# A nanobody against virulence-associated protein E

The starting design is a nanobody (VHH) modelled against virulence-associated protein E from Lachnospiraceae, whose sequence here may represent a single domain. All the structures and binding effects that follow come from computation, not experiment.

Target sequence: MPEDTKAGMIQAFLDSHPGDTVCSKQLYKEALNHAFDEPKQWEIREINEIMNQCVTGWNYFSNPRMFAGYGRQKGWERENARTEPATDSGNGTEKIP

Starting nanobody: QVKLQESGGGLVQPGESLTLSCAVSVRDISYYDFGWYRQAPGKQREMVASITVGGFPHYLDSVKGRFTVSRDNTKNTVKLQMNSLKPEDTAIYYCNALDVKRSDGPEYWGQGTQVTVSS

Folding the sequences together gives this model.
């Protein structure tokens, strides 16, 4: 698949993505339609280059975060991702029993 | 505040099927990833299946082909169809939700439902 086509698929995925974070494995499987295989190292590097050079509005993070199904991964977050201020949200005292 | 309630557990014989359901107490689950985890006594909790906001599933290798995870965003439910059950599938099964709209990504857990497959 040509690199320009992969960039277009990743951009389309990001444009419709409801979440504020993504990782390379997620982009490989879900944006590039590789549901049944695992990315090789060079495929991860290619995705990283696309995110670094062709995509705006997303910031890299190196402290791993949880991604359901992919585990703890480095990745990118939306540049304007919401961080809830410490307000009256202290009413959420629910705990896992 | 997100509350998760699992149901559908029980005692079954090897080779039988169960369907677990997770009812989610929010109006719109389209902003959550979900997971099914299990924990047997004396073992670490392990992810069995997950399903992303886009509907993409993942499976633990030992359940692949036997278990199917699904989500119904209109009914605010997540299901785990468990076929060809084996004694090693005996565990407490937990539903988990990960909020994908927040950079701090809070997780929510249900109380669990017991699945016992007789040996």
């Amino acid at each position: 698949m040509p690199e320009d086509t992969k960039a277009g698929m990743i951009q389309a995925f990001l444009d419709s993505h409801p979440g504020d974070t993504v990782c390379s494995k997620q982009l490989y499987k879900e944006a590039l339609n590789h549901a049944f295989d695992e990315p090789k190292q060079w495929e991860i590097r290619e995705i990283n280059e696309i995110m670094n050079q062709c995509v705006t509005g997303w910031n890299y993070f190196s402290n791993p975060r949880m991604f359901a199904g992919y585990g703890r991964q480095k990745g990118w977050e939306r540049e304007n991702a919401r961080t809830e201020p410490a307000t009256d949200s202290g009413n959420g005292t629910e705990k896992i029993p | 505040q997100v509350k998760l309630q699992e149901s559908g557990g029980g005692l079954v014989q090897p080779g039988e099927s169960l369907t677990l359901s997770c009812a989610v107490s929010v109006r719109d689950i389209s902003y959550y990833d979900f997971g099914w985890y299990r924990q047997a006594p004396g073992k670490q909790r392990e992810m069995v299946a997950s399903i992303t906001v886009g509907g993409f599933p993942h499976y633990l290798d030992s359940v692949k082909g036997r278990f199917t995870v699904s989500r119904d965003n209109t009914k605010n439910t997540v299901k785990l169809q468990m076929n060809s059950l084996k004694p090693e599938d005996t565990a407490i099964y937990y539903c988990n939700a990960l909020d994908v709209k927040r950079s701090d990504g809070p997780e929510y857990w249900g109380q669990g439902t017991q699945v016992t497959v007789s040996s």

Residues are numbered sequentially along each chain, not by an antibody scheme.

All three CDRs engage the target. In CDR2, Thr52 hydrogen-bonds to target Glu30, Phe56 lies against target Lys29, Glu30 and Ala35, and Val53 meets target Pro18, as does Tyr31 of CDR1. The target's Ala68–Gly69 loop is held by the binder's Asp33, Ser50, His58 and framework Met47, with Ser50 hydrogen-bonding to the Gly69 backbone. In CDR3, Leu98 rests on target Met66, Val100 pairs its backbone with that of target Asp20, and Lys101 forms a salt bridge to the same aspartate.

Each round makes substitutions in the current lead, the top-ranked design up to that point.

## CDR2 and the target's Glu30 helix

Round 1 is G54T+S103A, and in a word the prediction is better. Binder Gly54 had no steady contact, whereas threonine offers a hydroxyl that hydrogen-bonds to target Glu30. In CDR3, Ser103 only grazed target Arg65 and Glu77; alanine settles against target Phe61 and Glu77 and makes a backbone hydrogen bond to the latter. Binder Leu98 also reaches target Ala68, while the Tyr31 contact and Lys101 salt bridge disappear. Either substitution could account for the gain, and both go forward in the new lead.

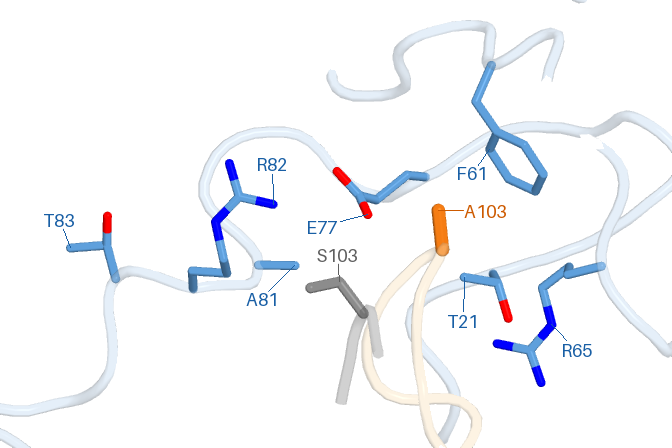
S103A near target Phe61, Arg65 and Glu77, with the old side chain gray, the new one orange and target residues blue. Dashes in these pictures mark polar contacts in a single prediction; the discussion ignores those that don't recur across predictions.

In round 2, the D33A+F56K variant shows far poorer predicted binding. Binder Asp33 had sat against target Ala68, and Phe56 across target Lys29, Glu30 and Ala35. The model now finds no reliable placement for the binder. Trading a flat ring for a positive charge near target Lys29 is a plausible cause, but so is trimming Asp33, and the pair is discarded.

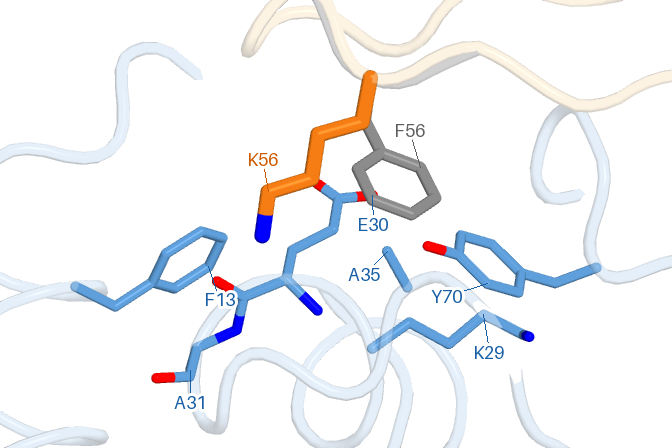
F56K near target Lys29, Glu30 and Ala35, with the variant laid onto the earlier design's pose.

## CDR3 between the target's Asp20 loop and Arg65 strand

Round 3 brings V100I, which is predicted to lose a great deal of affinity compared with the current lead. Binder Val100 touches target Gly19 and makes backbone hydrogen bonds with target Asp20 and Thr21. Isoleucine keeps the first two interactions but loses Thr21, and the return of the binder's Lys101 salt bridge does not compensate. I suspect that extra bulk on a side chain branched so close to the backbone disturbs the pairing.

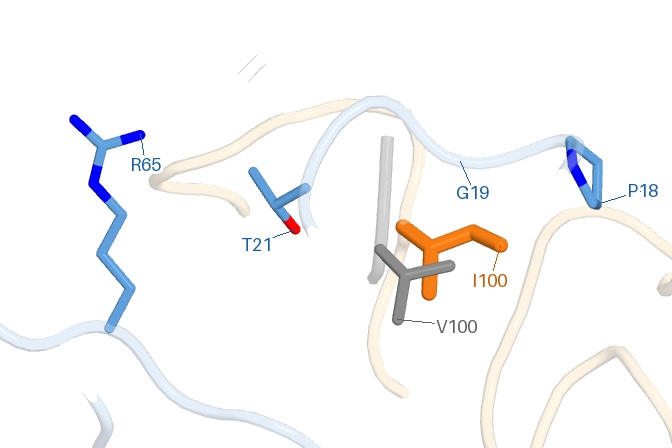
V100I beside target Pro18, Gly19, Thr21 and Arg65.

After R102Q in round 4, modelled binding is worse than the current lead's. Binder Arg102 made a backbone hydrogen bond to target Arg65, while glutamine has no steady contact. The pose shifts, and the binder also loses the backbone bonds from Asp99 to target Arg65 and from Val100 to target Thr21, along with Leu98's contact with target Ala68. Binder Lys101 again bridges to target Asp20. Glutamine has the same backbone atoms to offer, so the arginine side chain may be helping to position the loop.

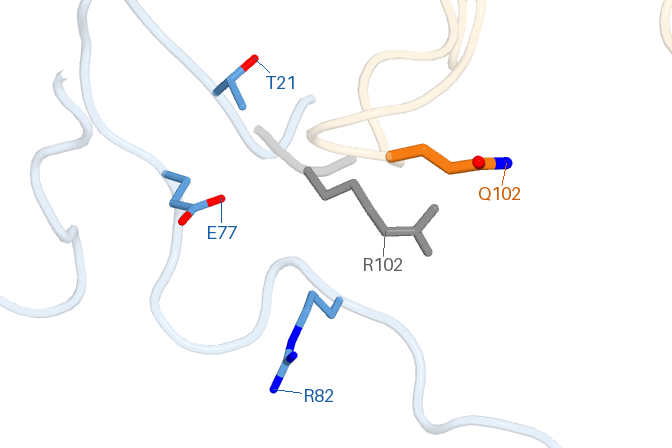
R102Q with target Thr21, Glu77 and Arg82.

Round 5, F34L+R102K, also comes out with diminished predicted affinity. Binder Phe34 only brushed target Ala68, and leucine has no steady contact. Lys102 keeps the charge but gives up the bond to target Arg65, merely skimming Asp20, Arg82 and Thr83 on the target. In the shifted pose, CDR1 gains contacts with target Asp88 and Pro18, while binder Met47, Leu98 and Asp99 lose their holds on target Gly69, Ala68 and Arg65. The resemblance to R102Q suggests that charge alone is insufficient, though F34L may contribute.

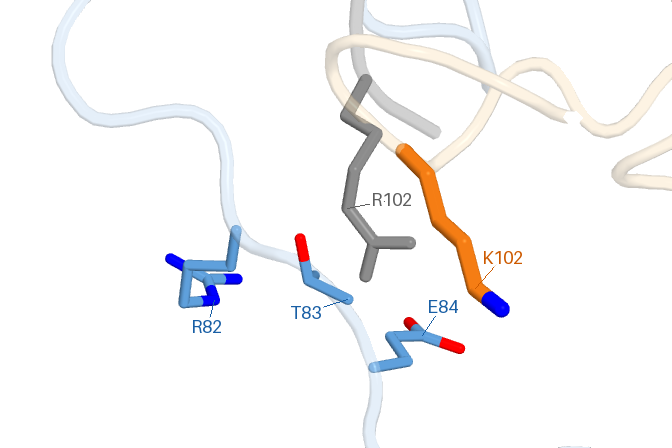
R102K near target Arg82, Thr83 and Glu84, with the old binder laid onto the new pose.

## The CDR2 face and the edge of CDR1

Round 6 places F56R in CDR2, and it greatly weakens predicted binding. With the ring gone from target Lys29, Glu30 and Ala35, no dependable complex emerges. Arginine could in principle pair with Glu30, but this patch seems to prefer a broad nonpolar face lying over the aliphatic stems of its charged residues. This time the effect belongs to position 56 alone.

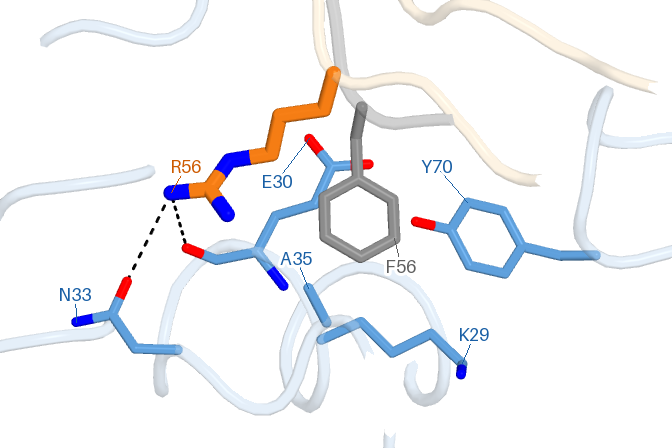
F56R among target Lys29, Glu30, Ala35 and Tyr70.

For round 7, F56L+A103S, my summary of the prediction is much worse. The binder's position in the complex becomes uncertain, so neither Phe56's helix contacts nor Ala103's contacts with target Phe61 and Glu77 can be followed. Leucine is hydrophobic but smaller and not flat, and it may cover the patch poorly. The simultaneous return to Ser103 prevents a firm assignment.

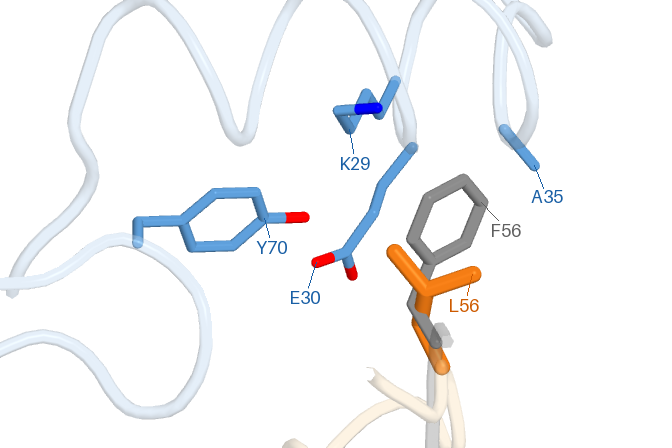
F56L with target Lys29, Glu30, Ala35 and Tyr70.

The S50D variant of round 8 shows much poorer computed binding. Binder Ser50 fits against target Ala68 and hydrogen-bonds to the Gly69 backbone; with aspartate, the model cannot settle on a binding mode. A larger, charged group that cannot donate a hydrogen bond is probably a poor match for this close approach to the main chain.

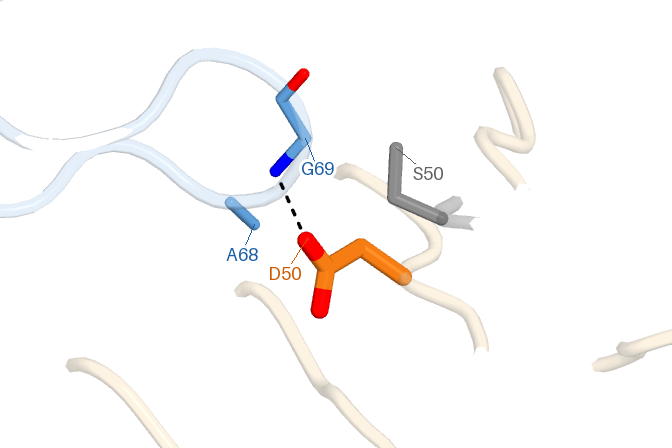
S50D beside target Ala68 and Gly69.

Relative to the current lead, round 9's S30Y shows a large predicted loss of affinity. Serine and tyrosine alike make only glancing contact with target Pro18, and binder Leu98 exchanges target Ala68 for Phe67. Such modest changes do not explain the size of the drop.

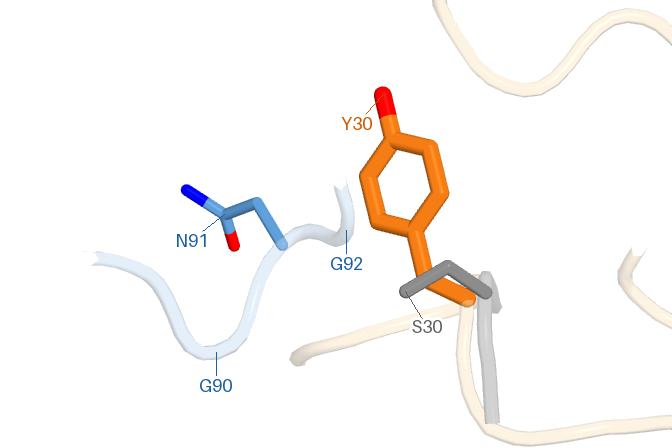
S30Y with target Gly90, Asn91 and Gly92.

## Around the target's Met66 and Phe67

With L98T in round 10, predicted binding is better than the current lead's. Binder Leu98 lay against target Met66 and Ala68, yet the smaller, polar threonine only brushes target Arg65 and Met66. The pose shifts: binder Glu107 reaches target Met66 and Lys101 rests against target Asp20, while Ala103 loses its backbone bond to target Glu77. The benefit may come from how CDR3 settles, since residue 98 itself touches less. Thr98 is carried forward.

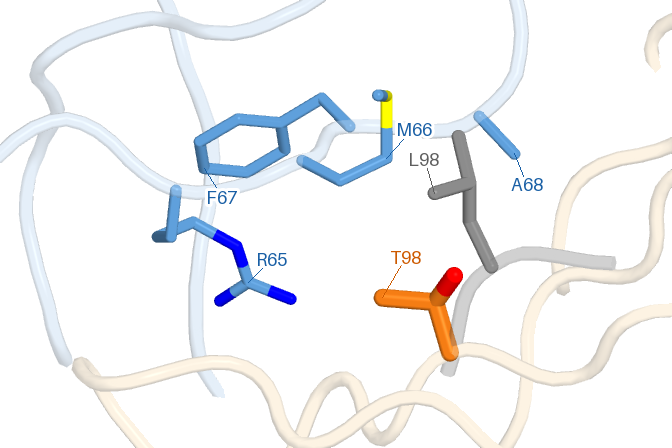
L98T along target Arg65, Met66, Phe67 and Ala68.

The result for round 11, Y32Q, is sharply diminished predicted affinity. Binder Tyr32 had only a faint contact with target Gly90, and glutamine has no steady one. The pose moves, restoring binder Ala103's bond to target Glu77 but separating binder Met47 from target Gly69 and binder Phe56 from target Lys29. The ring may support the binder's own loop structure.

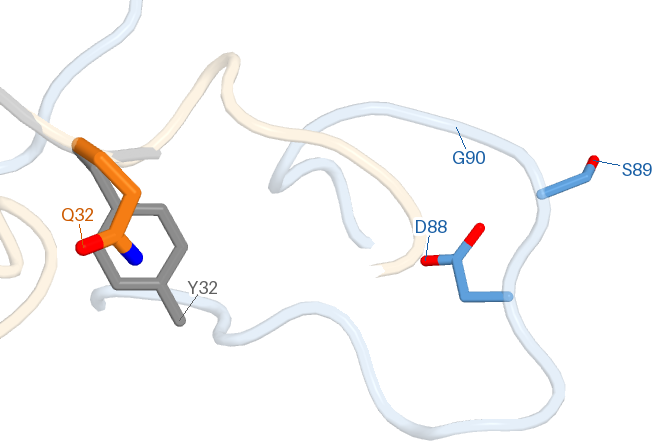
Y32Q near target Asp88, Ser89 and Gly90.

Round 12 puts V100M in CDR3, and it strengthens predicted binding. Methionine keeps valine's backbone bonds to target Asp20 and Thr21, but its side chain leaves Gly19 to lie against target Arg65 and Phe67. Binder Asp33 gains a hydrogen bond to the target's Ala68 backbone and Ala103 regains its bond to target Glu77, while Lys101 leaves target Asp20. Unlike isoleucine, methionine is unbranched and flexible, which probably lets it reach the strand without straining the pairing. This becomes the current lead.

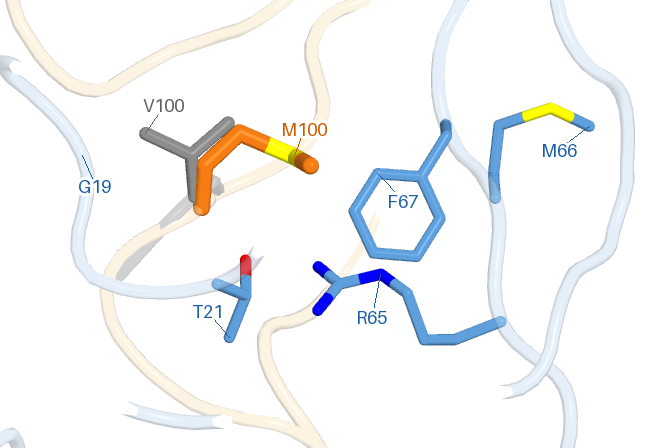
V100M between target Gly19 and Thr21 and the Arg65–Phe67 strand.

Round 13 is T98I, and the word for this prediction is neutral. Where threonine skimmed target Arg65 and Met66, isoleucine sits against Met66 and Ala68, as leucine once did. Restoring that packing brings no clear benefit, so Thr98 stays. Threonine and isoleucine both branch at the beta carbon, which may matter more than polarity here, though leucine was only seen in earlier backgrounds.

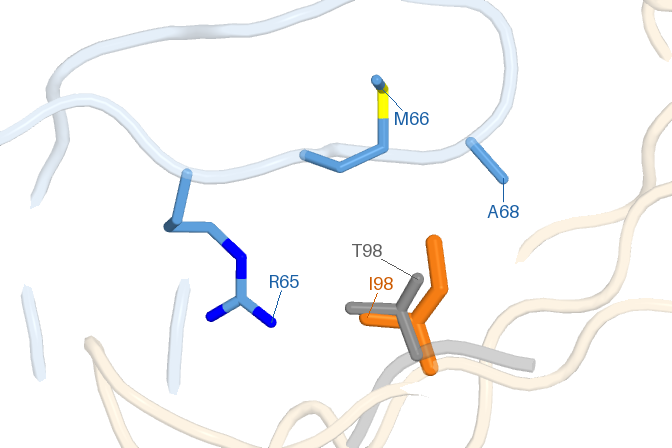
T98I with target Arg65, Met66 and Ala68.

## The helix patch and the target's Ala68 loop

In round 14, the T52S+F56A variant shows far poorer modelled binding. Binder Thr52 by now only lightly touches target Gln26, Glu30, Ala68 and Tyr70, and serine retains faint contact with Glu30 and Ala68. Ala56 scarcely reaches target Glu30, leaving Lys29 and Ala35 uncovered, and binder Met47 loses target Gly69. The missing ring is my main suspect, although T52S is not tested separately.

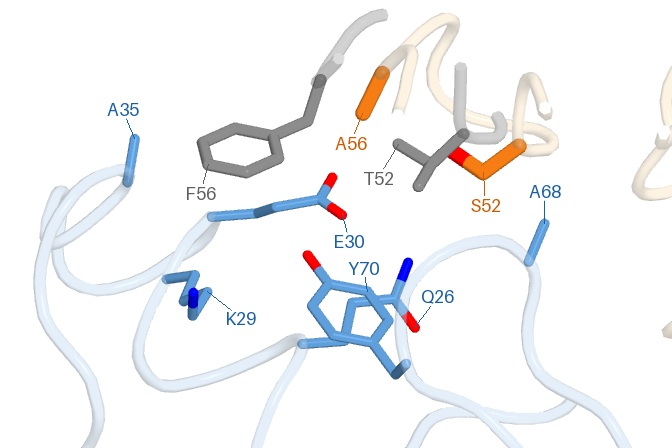
T52S+F56A near target Gln26, Lys29, Glu30, Ala35, Ala68 and Tyr70.

Compared with the current lead, the binder carrying round 15's D33S+G105D suffers a large predicted loss of affinity. Binder Asp33 touched target Ala68 and hydrogen-bonded to its backbone, while Gly105 grazed target Arg65. The variant has no trustworthy pose. Serine may be too short to keep the bond, or replacing glycine may restrict CDR3; the two effects cannot be separated.

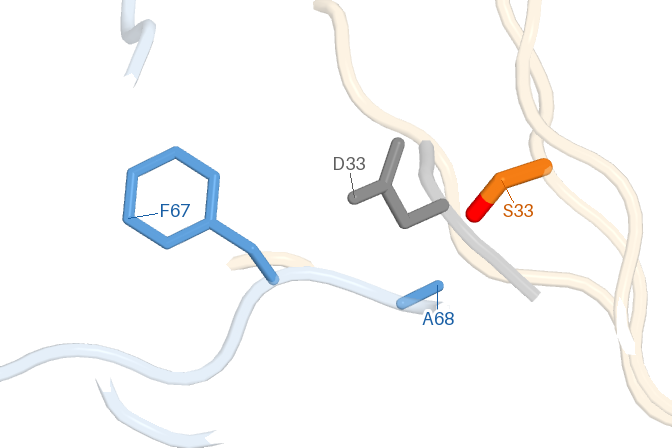
D33S beside target Phe67 and Ala68.

## The CDR3 loop and its flank

Predicted binding after M100R, in round 16, is worse than the current lead's. Arginine keeps methionine's backbone pairing with target Asp20 and its contact with Phe67, and it hydrogen-bonds to target Thr21 and Gln26. However, it loses the backbone pairing with Thr21 and the contact with target Arg65. As the pose shifts, binder Lys101 meets target Gly19 and Asp20, but binder Asp99 and Arg102 release Arg65, and Ala103 leaves target Phe61. A positive charge beside the target's arginine may push the loop away from the strand.

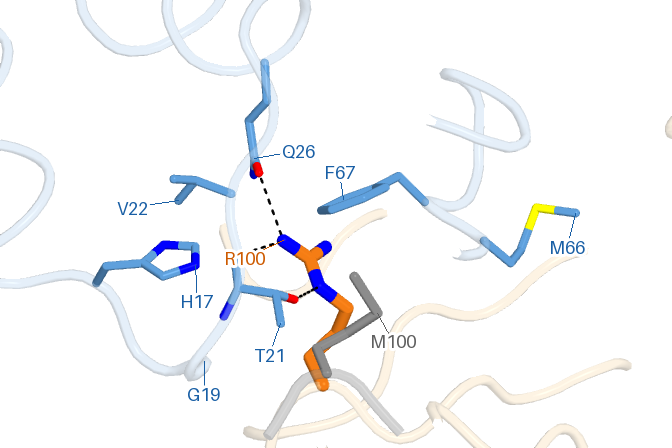
M100R among target Gly19, Thr21, Gln26 and Phe67.

Round 17, P106L, comes out with diminished computed affinity. Neither proline nor leucine touches the target steadily. Even so, binder Met100 loses target Arg65 and Ala103 loses target Phe61 and Glu77, while binder Lys101 gains contact with target Asp20. Proline's rigid backbone probably helps hold CDR3 in shape.

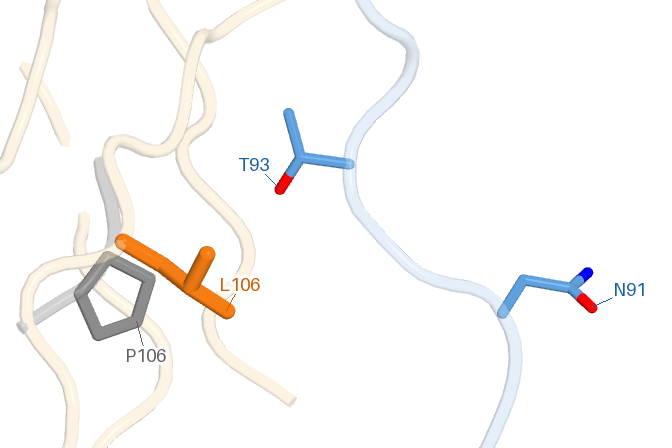
P106L with target Asn91 and Thr93.

## What the target wants from a binder

The best design is the lead from round 12, carrying G54T+L98T+V100M+S103A. It has a confidently modelled interface and is predicted to bind far better than the start.

Final nanobody: QVKLQESGGGLVQPGESLTLSCAVSVRDISYYDFGWYRQAPGKQREMVASITVTGFPHYLDSVKGRFTVSRDNTKNTVKLQMNSLKPEDTAIYYCNATDMKRADGPEYWGQGTQVTVSS

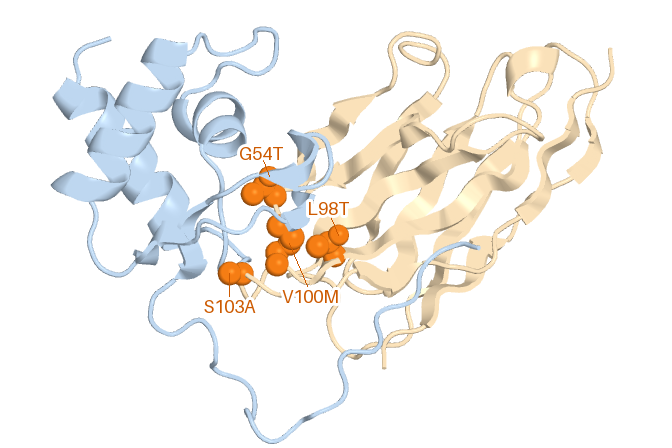
The final complex, with the target pale blue, the binder pale orange and the side chains that differ from the start as orange spheres.

The predictions favor an aromatic ring at binder position 56, covering target Lys29, Glu30 and Ala35. Every variant lacking Phe56 fares much worse, although only arginine is tried alone. Nearby, binder Thr54 offers a hydroxyl to target Glu30 and touches Phe13, while binder Val53 covers target Pro18. At the target's Ala68–Gly69 loop, the favored arrangement is a small, neutral Ser50 and an Asp33 bonding to the backbone, flanked by the binder's Met47 and His58.

In CDR3, the predictions favor backbone hydrogen bonds to target Asp20, Thr21, Arg65 and Glu77, made by binder Asp99, Met100, Arg102 and Ala103. Position 100 does best with a flexible, unbranched, uncharged side chain that reaches target Arg65 and Phe67. Position 98 accepts threonine or isoleucine, and alanine at 103 fits against target Phe61, though its gain is never separated from Thr54's. Binder Glu107 completes the site, touching target Met66 and forming a salt bridge with Arg72.

The models argue against aspartate at binder position 50, tyrosine at 30, and isoleucine or arginine at 100. They also favor leaving Tyr32, Arg102 and Pro106 alone, despite their sparse direct contacts. The salt bridge from binder Lys101 to target Asp20 looks dispensable, and extra polar contacts do not appear worth gaining at the cost of CDR3's backbone bonds.